# Side chains at a nanobody interface with a DUF4905 protein

The target is a DUF4905 domain-containing protein from Mucilaginibacter.

Target sequence: MLILAPHITHKFNGDIWRLDIDEITSTLVLEIRNEKDKMVSFAAVSLPNGLLNFEGYTTPVRWLTGMETAFDGVLLLHHYQSASGPAHKGIIALNVATAGVLWSNYSLAFDHLTINGPVAYNTQMLPKKLSLLNIKTGEVMRPFNAADDGELLKNIKVPRMLSPSQYHGELPTQPYGSMIHYYEHNNFRIVSLHTQDAGVLNQRLYIIKGEDVIYEDLLNAGIQKLQPEAFVLHKNWLICLKNKNELLVFSL

Starting nanobody, numbered sequentially: EVQLVESGGGLVQPGGSLRLSCAASGFTKSINTMAWYRQAPGKGRELVAGIGIEGYTSYADSVKGRFTISRDNAKNTLYLQMNSLRPEDTAVYYCAADPGIRWQLGGFWDYWGQGTLVTVSS

Co-folded model of the target and the binder:
Amino acid sequence: MLILAPHITHKFNGDIWRLDIDEITSTLVLEIRNEKDKMVSFAAVSLPNGLLNFEGYTTPVRWLTGMETAFDGVLLLHHYQSASGPAHKGIIALNVATAGVLWSNYSLAFDHLTINGPVAYNTQMLPKKLSLLNIKTGEVMRPFNAADDGELLKNIKVPRMLSPSQYHGELPTQPYGSMIHYYEHNNFRIVSLHTQDAGVLNQRLYIIKGEDVIYEDLLNAGIQKLQPEAFVLHKNWLICLKNKNELLVFSL
Amino acid sequence: EVQLVESGGGLVQPGGSLRLSCAASGFTKSINTMAWYRQAPGKGRELVAGIGIEGYTSYADSVKGRFTISRDNAKNTLYLQMNSLRPEDTAVYYCAADPGIRWQLGGFWDYWGQGTLVTVSS
Repeated sequence: MLILAPHITHKFNGDIWRLDIDEITSTLVLEIRNEKDKMVSFAAVSLPNGLLNFEGYTTPVRWLTGMETAFDGVLLLHHYQSASGPAHKGIIALNVATAGVLWSNYSLAFDHLTINGPVAYNTQMLPKKLSLLNIKTGEVMRPFNAADDGELLKNIKVPRMLSPSQYHGELPTQPYGSMIHYYEHNNFRIVSLHTQDAGVLNQRLYIIKGEDVIYEDLLNAGIQKLQPEAFVLHKNWLICLKNKNELLVFSL
Repeated sequence: EVQLVESGGGLVQPGGSLRLSCAASGFTKSINTMAWYRQAPGKGRELVAGIGIEGYTSYADSVKGRFTISRDNAKNTLYLQMNSLRPEDTAVYYCAADPGIRWQLGGFWDYWGQGTLVTVSS
């Protein structure tokens, strides 16, 4: 019986808060937050190669920063405008392979990503006017046109929530609560669920091929409340969170 | 310009019902994850229910079976139907949203509403 092993495992110095995928380069980008040290850092992982391109990139403001999106070899970051609200300001563009800064513009704020590139606006101008940017250079190309510049939807599949009675077959263990996280990819079934021992919750992952559990793991132990899904799927890559700070990726 | 605005809070008797709404405006991008949080007097802010863009839902055990989260993606609106209300449900209820894939349920979301007060009292 073959046992599935992770394609990628990596522990970060902080919790994985957000992820996105640059589908053109097959690069996973991560926003890592260390709340104790008030540090935000960014990382990029090549999914095909299974290698960390970089980790630990920080912006000048260290905490009031986050990621917007990644596309065509570029990771876009922002600062928060102030501590008093969540408004985004500024764009810093990184090469996803190297963390090298390609360009930055602190007069703009990112709005959204289209099939033709990122859309941004000048934060000091009213009314808000949306412009399409060249993602590689940061140059304004033209005004945004809703008819031509459709939103780019990422191929990132999130698990379904099923009741245990909706699961076809026998679950590997008795779930706590009334719902499991489930996704079916080809002949693989991916399940995450909670178990409870003496009032303490654990979150477990199972990867099942046919009738066989080919991988199982304790994703979170000793937790006090139910957690959201701990995995997403992009193409054949199953991307999982363990212990808040550890990335697991499987090639299915 | 991006705003989340809650409504529907108020005073209700134990066993009663309320429906909360959160209208999201100024967004030109998809919102992947939305949630309701609540904060009772003297307590920390806690997750009540979350919903993904595919319609997956997650509930706190204390509200399961009584509360129903839903969203209308065409109107960009989040709802919380609260039935069989109890005094311990008294709290300020907050809407939260994040356009990206979100794995932590801590208090740092990209967008929060200002809250709507629900009081369950005789």

All structures and binding outcomes here are computed predictions, with no measurements behind them.

## CDR3 and CDR2 at the target's strands

The first trial looks at W103V in the binder's CDR3, and the predicted call is reduced binding. W103 nestles among target I16, L19, A230, F231, I239, C240 and L241, while its backbone hydrogen-bonds to that of target W17. The valine variant cannot be placed reliably, so its contacts are unknown. Valine is probably too small to fill this hydrophobic site. The start remains the incumbent, the best design so far.

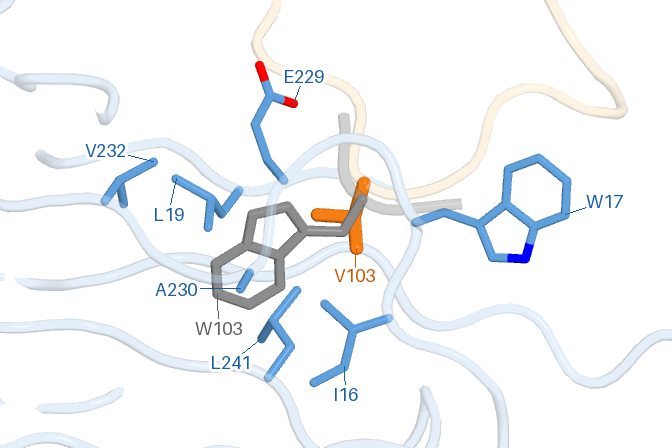
W103V near target I16, W17, L19 and L241, with the old side chain gray, the new one orange and target residues blue. These views use one predicted model apiece and draw its polar contacts as dashes; some don't hold up in repeat predictions, and the text doesn't count them.

Y56S in CDR2, compared with the incumbent, produces tighter predicted binding. The tyrosine rests against target M161, whereas serine hydrogen-bonds to target H181 and E229 and touches P228. A short hydroxyl side chain seems to suit this polar spot better than a bulky ring. The swap is carried forward.

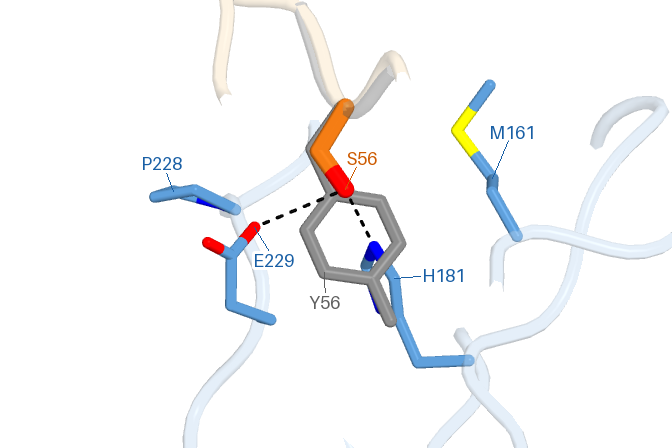
Y56S with target M161, H181, P228 and E229, the old binder overlaid on the new pose.

## CDR1 and the middle of CDR3

The paired F27R and G107M substitutions greatly enhance predicted affinity for the target. In CDR1, F27 has no steady partner, but arginine forms a salt bridge with target E151, lies against H112 and hydrogen-bonds to the backbone of D111. A cation plausibly suits these acidic surroundings. In CDR3, G107 only grazes target W17, while methionine reaches target A83 and S84.

Binder R45 and Y59 also gain hydrogen bonds, to target S84 and K225 respectively, although binder E1 now sits near the like-charged target D111. This trial cannot divide the credit between the swaps, and both join the incumbent.

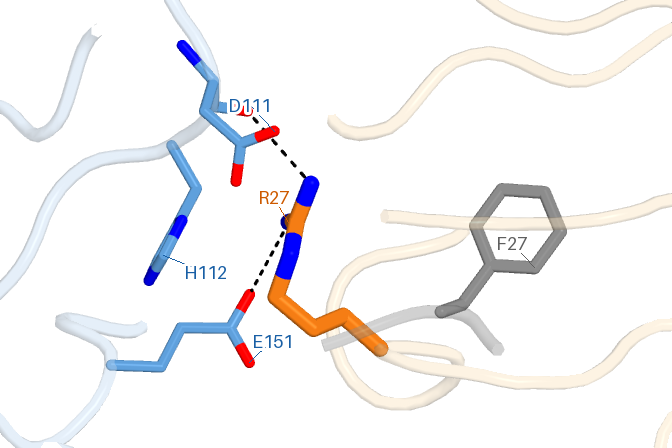
F27R with target D111, H112 and E151.

Taken on its own, F108V appears to disfavor binding in the prediction. Binder F108 sits among target W17, R33, W63, L64, Y80 and A83. Valine keeps much of this company but loses L64, A83 and the backbone hydrogen bond to Y80. A broad ring likely spans the patch better than a short, branched side chain, and F108 stays.

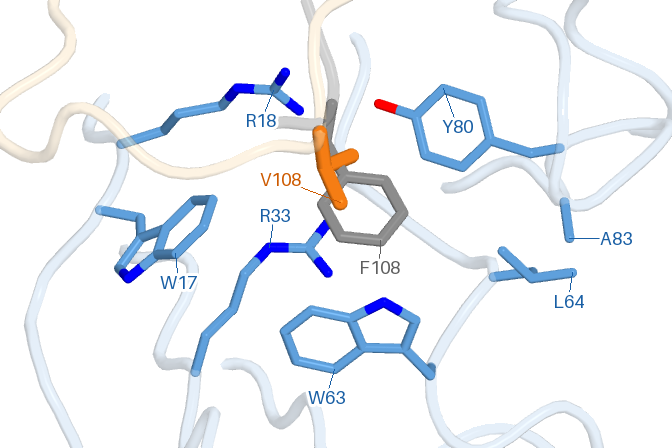
F108V with target W17, R33, W63, L64, Y80 and A83.

For the G100K variant, we expect stronger binding than the incumbent's. This CDR3 glycine makes no lasting contact, while lysine runs alongside target R18, M67 and E68 and hydrogen-bonds to the E68 backbone. Binder Q104 also gains a backbone hydrogen bond with target W17. These additions apparently outweigh both the positive charge placed near target R18 and the hydrogen bonds lost by binder F108 and D110. K100 is carried forward.

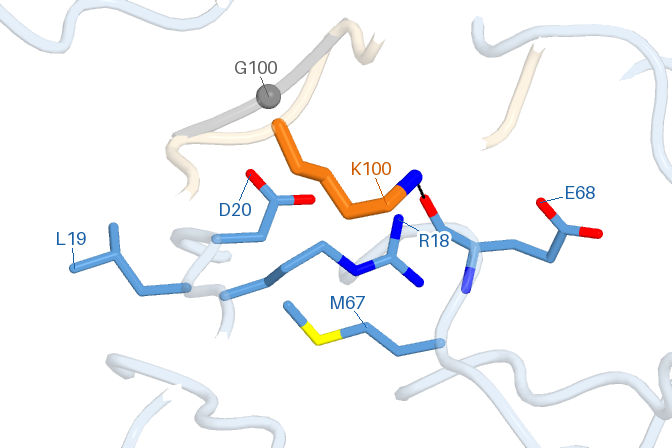
G100K with target R18, M67 and E68.

## Along CDR3 and its base

The next trial looks at W109L, and the prediction is reduced binding. The tryptophan only brushes target Y80 and H88, and leucine hardly reaches target P86, so direct contacts explain little. Elsewhere, binder R45 loses target S84, and binder Q104 loses its hydrogen bond to target I16. W109 may support the loop's shape, and it is retained.

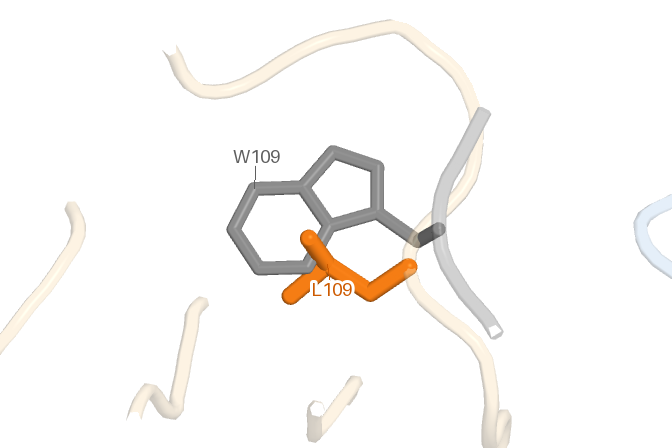
W109L, with no target residue near enough to be drawn.

Y111R in the binder produces much looser modelled binding than the incumbent's. Either side chain merely skims target D111, so the local contacts do not explain the drop. Packing is lost at binder R45, E54 and M107, which suggests an indirect effect on how the nanobody sits. Y111 stays.

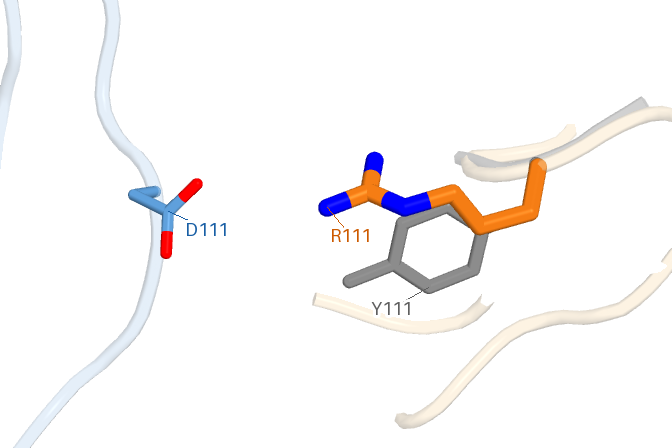
Y111R with target D111.

The D110I substitution sharply reduces predicted affinity. Binder D110 forms a salt bridge with target R18 and touches H88, though it lies near the like-charged target E68. Isoleucine keeps only the H88 contact. Losing the salt bridge probably costs more than relieving that repulsion gains, and the swap is dropped.

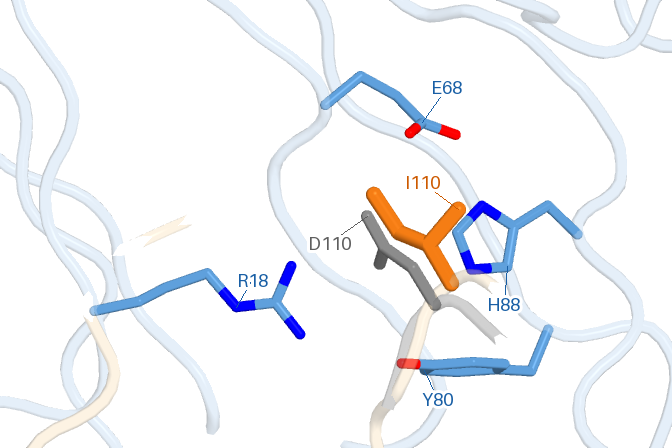
D110I with target R18, E68, Y80 and H88.

Taken together, K100W and W109M appear to disfavor modelled binding strongly. Tryptophan at 100 keeps lysine's neighbors and adds target D20 and T69, but gives up the hydrogen bond to the E68 backbone. Methionine at 109 trades faint contact with target Y80 and H88 for faint contact with P86. Touching more residues is evidently no guarantee of improvement. Neither swap can be blamed alone, and neither is kept.

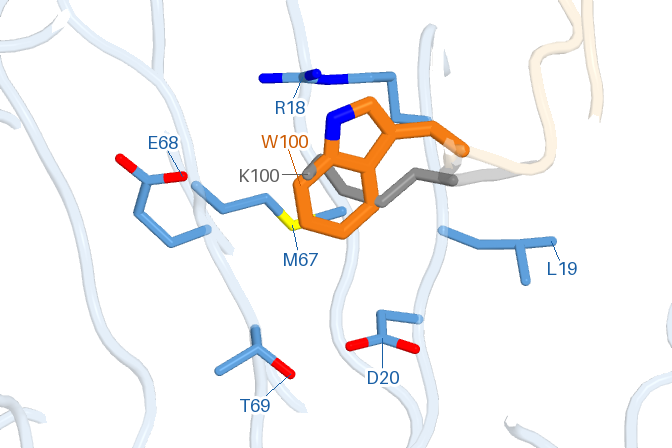
K100W with target R18, D20, M67, E68 and T69.

For the W103Y variant, we expect far weaker binding than the incumbent's. W103 fits against target I16, L19, I239, C240 and L241, but with tyrosine, as with valine, no dependable pose emerges. An aromatic ring alone seems insufficient: the site may need the indole's size and shape, and may tolerate a hydroxyl poorly. W103 remains.

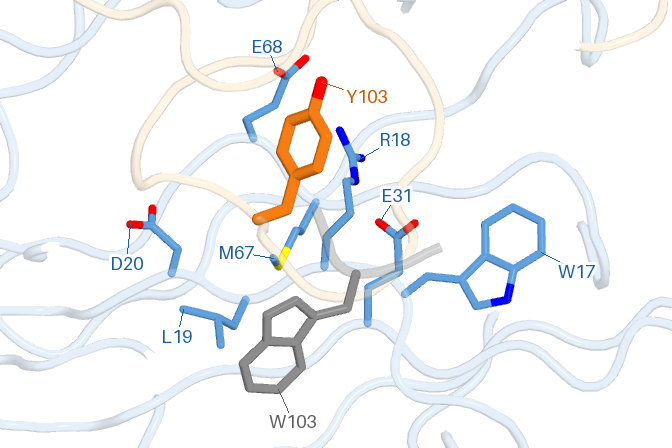
W103Y overlaid on the earlier design's pose, with target W17, R18, L19, D20, E31, M67 and E68.

## CDR1 and CDR2

This trial pairs R27E with Y59T, and the predicted call is greatly reduced binding. Glutamate loses arginine's contacts with target D111, H112 and E151, plausibly through charge repulsion. Threonine loses the backbone hydrogen bond that Y59 makes to target K225. The whole binder also shifts, and the swaps' effects cannot be separated. Both are discarded.

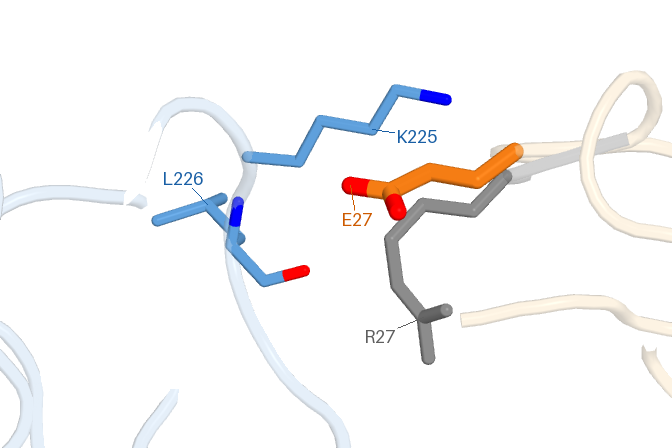
R27E with target K225 and L226, the old binder overlaid on the new pose.

R27N, compared with the incumbent, produces much looser predicted binding. Asparagine still touches target H112 and E151, but lacks the salt bridge and the hydrogen bond to the D111 backbone. Binder I53 and E54 also lose contact with target V158. Polarity apparently cannot replace arginine's charge and reach, so the incumbent stands.

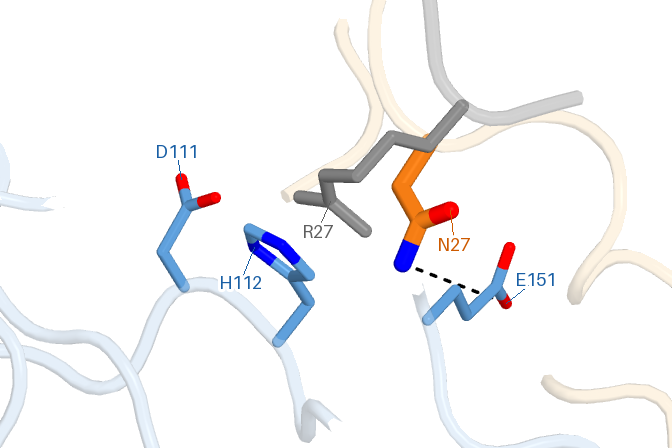
R27N with target D111, H112 and E151.

The R27F substitution reduces predicted affinity. Restoring the starting phenylalanine removes the steady contacts with target D111, H112 and E151. Because binder M107 is still present, this trial isolates a contribution from R27, which is kept. Phenylalanine costs less than asparagine despite touching less. A new salt bridge from binder K100 to target E68 may partly compensate, but the contacts at position 27 do not explain that order.

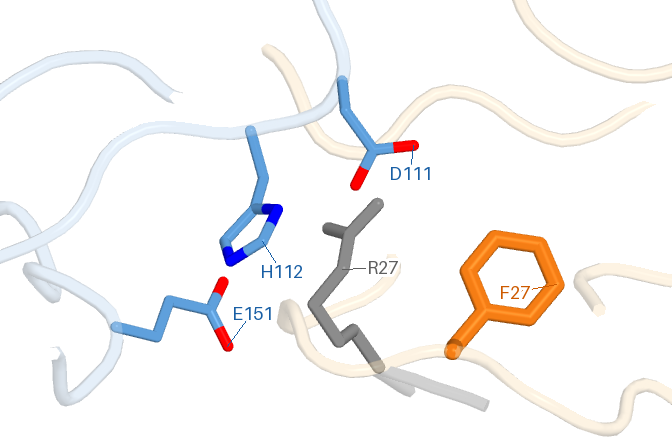
R27F with target D111, H112 and E151.

## CDR3 beside target W17 and R18

Taken on its own, G106L appears to disfavor binding strongly in the model. Glycine scarcely meets target W17, while leucine packs against it. However, binder Q104 loses its hydrogen bond to target I16, and binder R45 loses target S84. The loop may depend on glycine's small size or backbone freedom, and G106 stays.

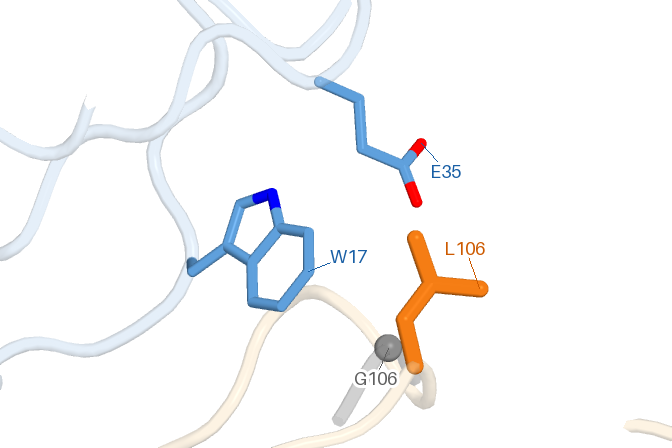
G106L with target W17 and E35.

For the D110F variant, we expect much weaker binding than the incumbent's. Phenylalanine lies against target R18 and H88 but cannot reproduce aspartate's salt bridge with R18. Together with D110I, this suggests that hydrophobic contact is a poor substitute for charge here. D110 is retained.

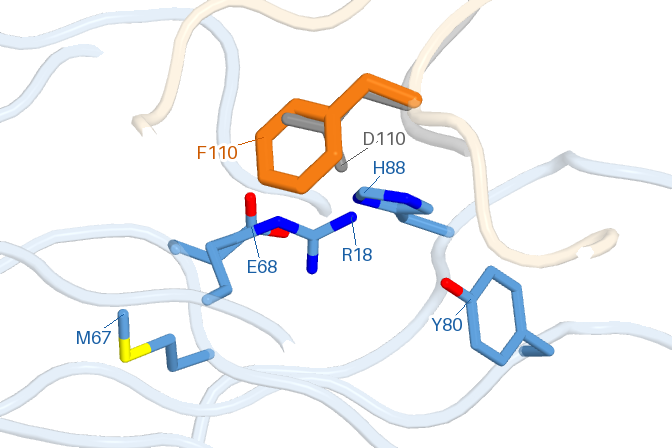
D110F with target R18, M67, E68, Y80 and H88.

## The whole interface

The best design overall carries F27R, Y56S, G100K and G107M, and is predicted to bind far better than the start.

Final sequence: EVQLVESGGGLVQPGGSLRLSCAASGRTKSINTMAWYRQAPGKGRELVAGIGIEGSTSYADSVKGRFTISRDNAKNTLYLQMNSLRPEDTAVYYCAADPKIRWQLGMFWDYWGQGTLVTVSS

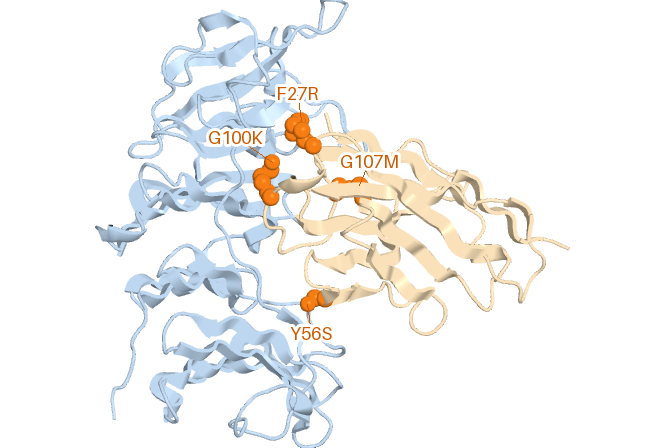
The final complex, with the target pale blue, the binder pale orange and the side chains that differ from the start as orange spheres.

The predictions favor a binder anchored by CDR3, with tryptophan at 103 in the hydrophobic site around target I16, L19 and L241, and phenylalanine at 108 against target W63, L64 and Y80. Around these anchors they favor aspartate at 110 for target R18, arginine at 27 for target E151, lysine at 100 reaching target E68, and a small hydroxyl side chain at 56 for target H181 and E229. Methionine at 107 fits beside target A83 and S84, though its own contribution is untested.

The predictions argue against shrinking the aromatic anchors, removing the charges at binder positions 27 and 110, or adding bulk at binder G106. They also favor keeping binder W109 and Y111, which seem to matter despite hardly touching the target.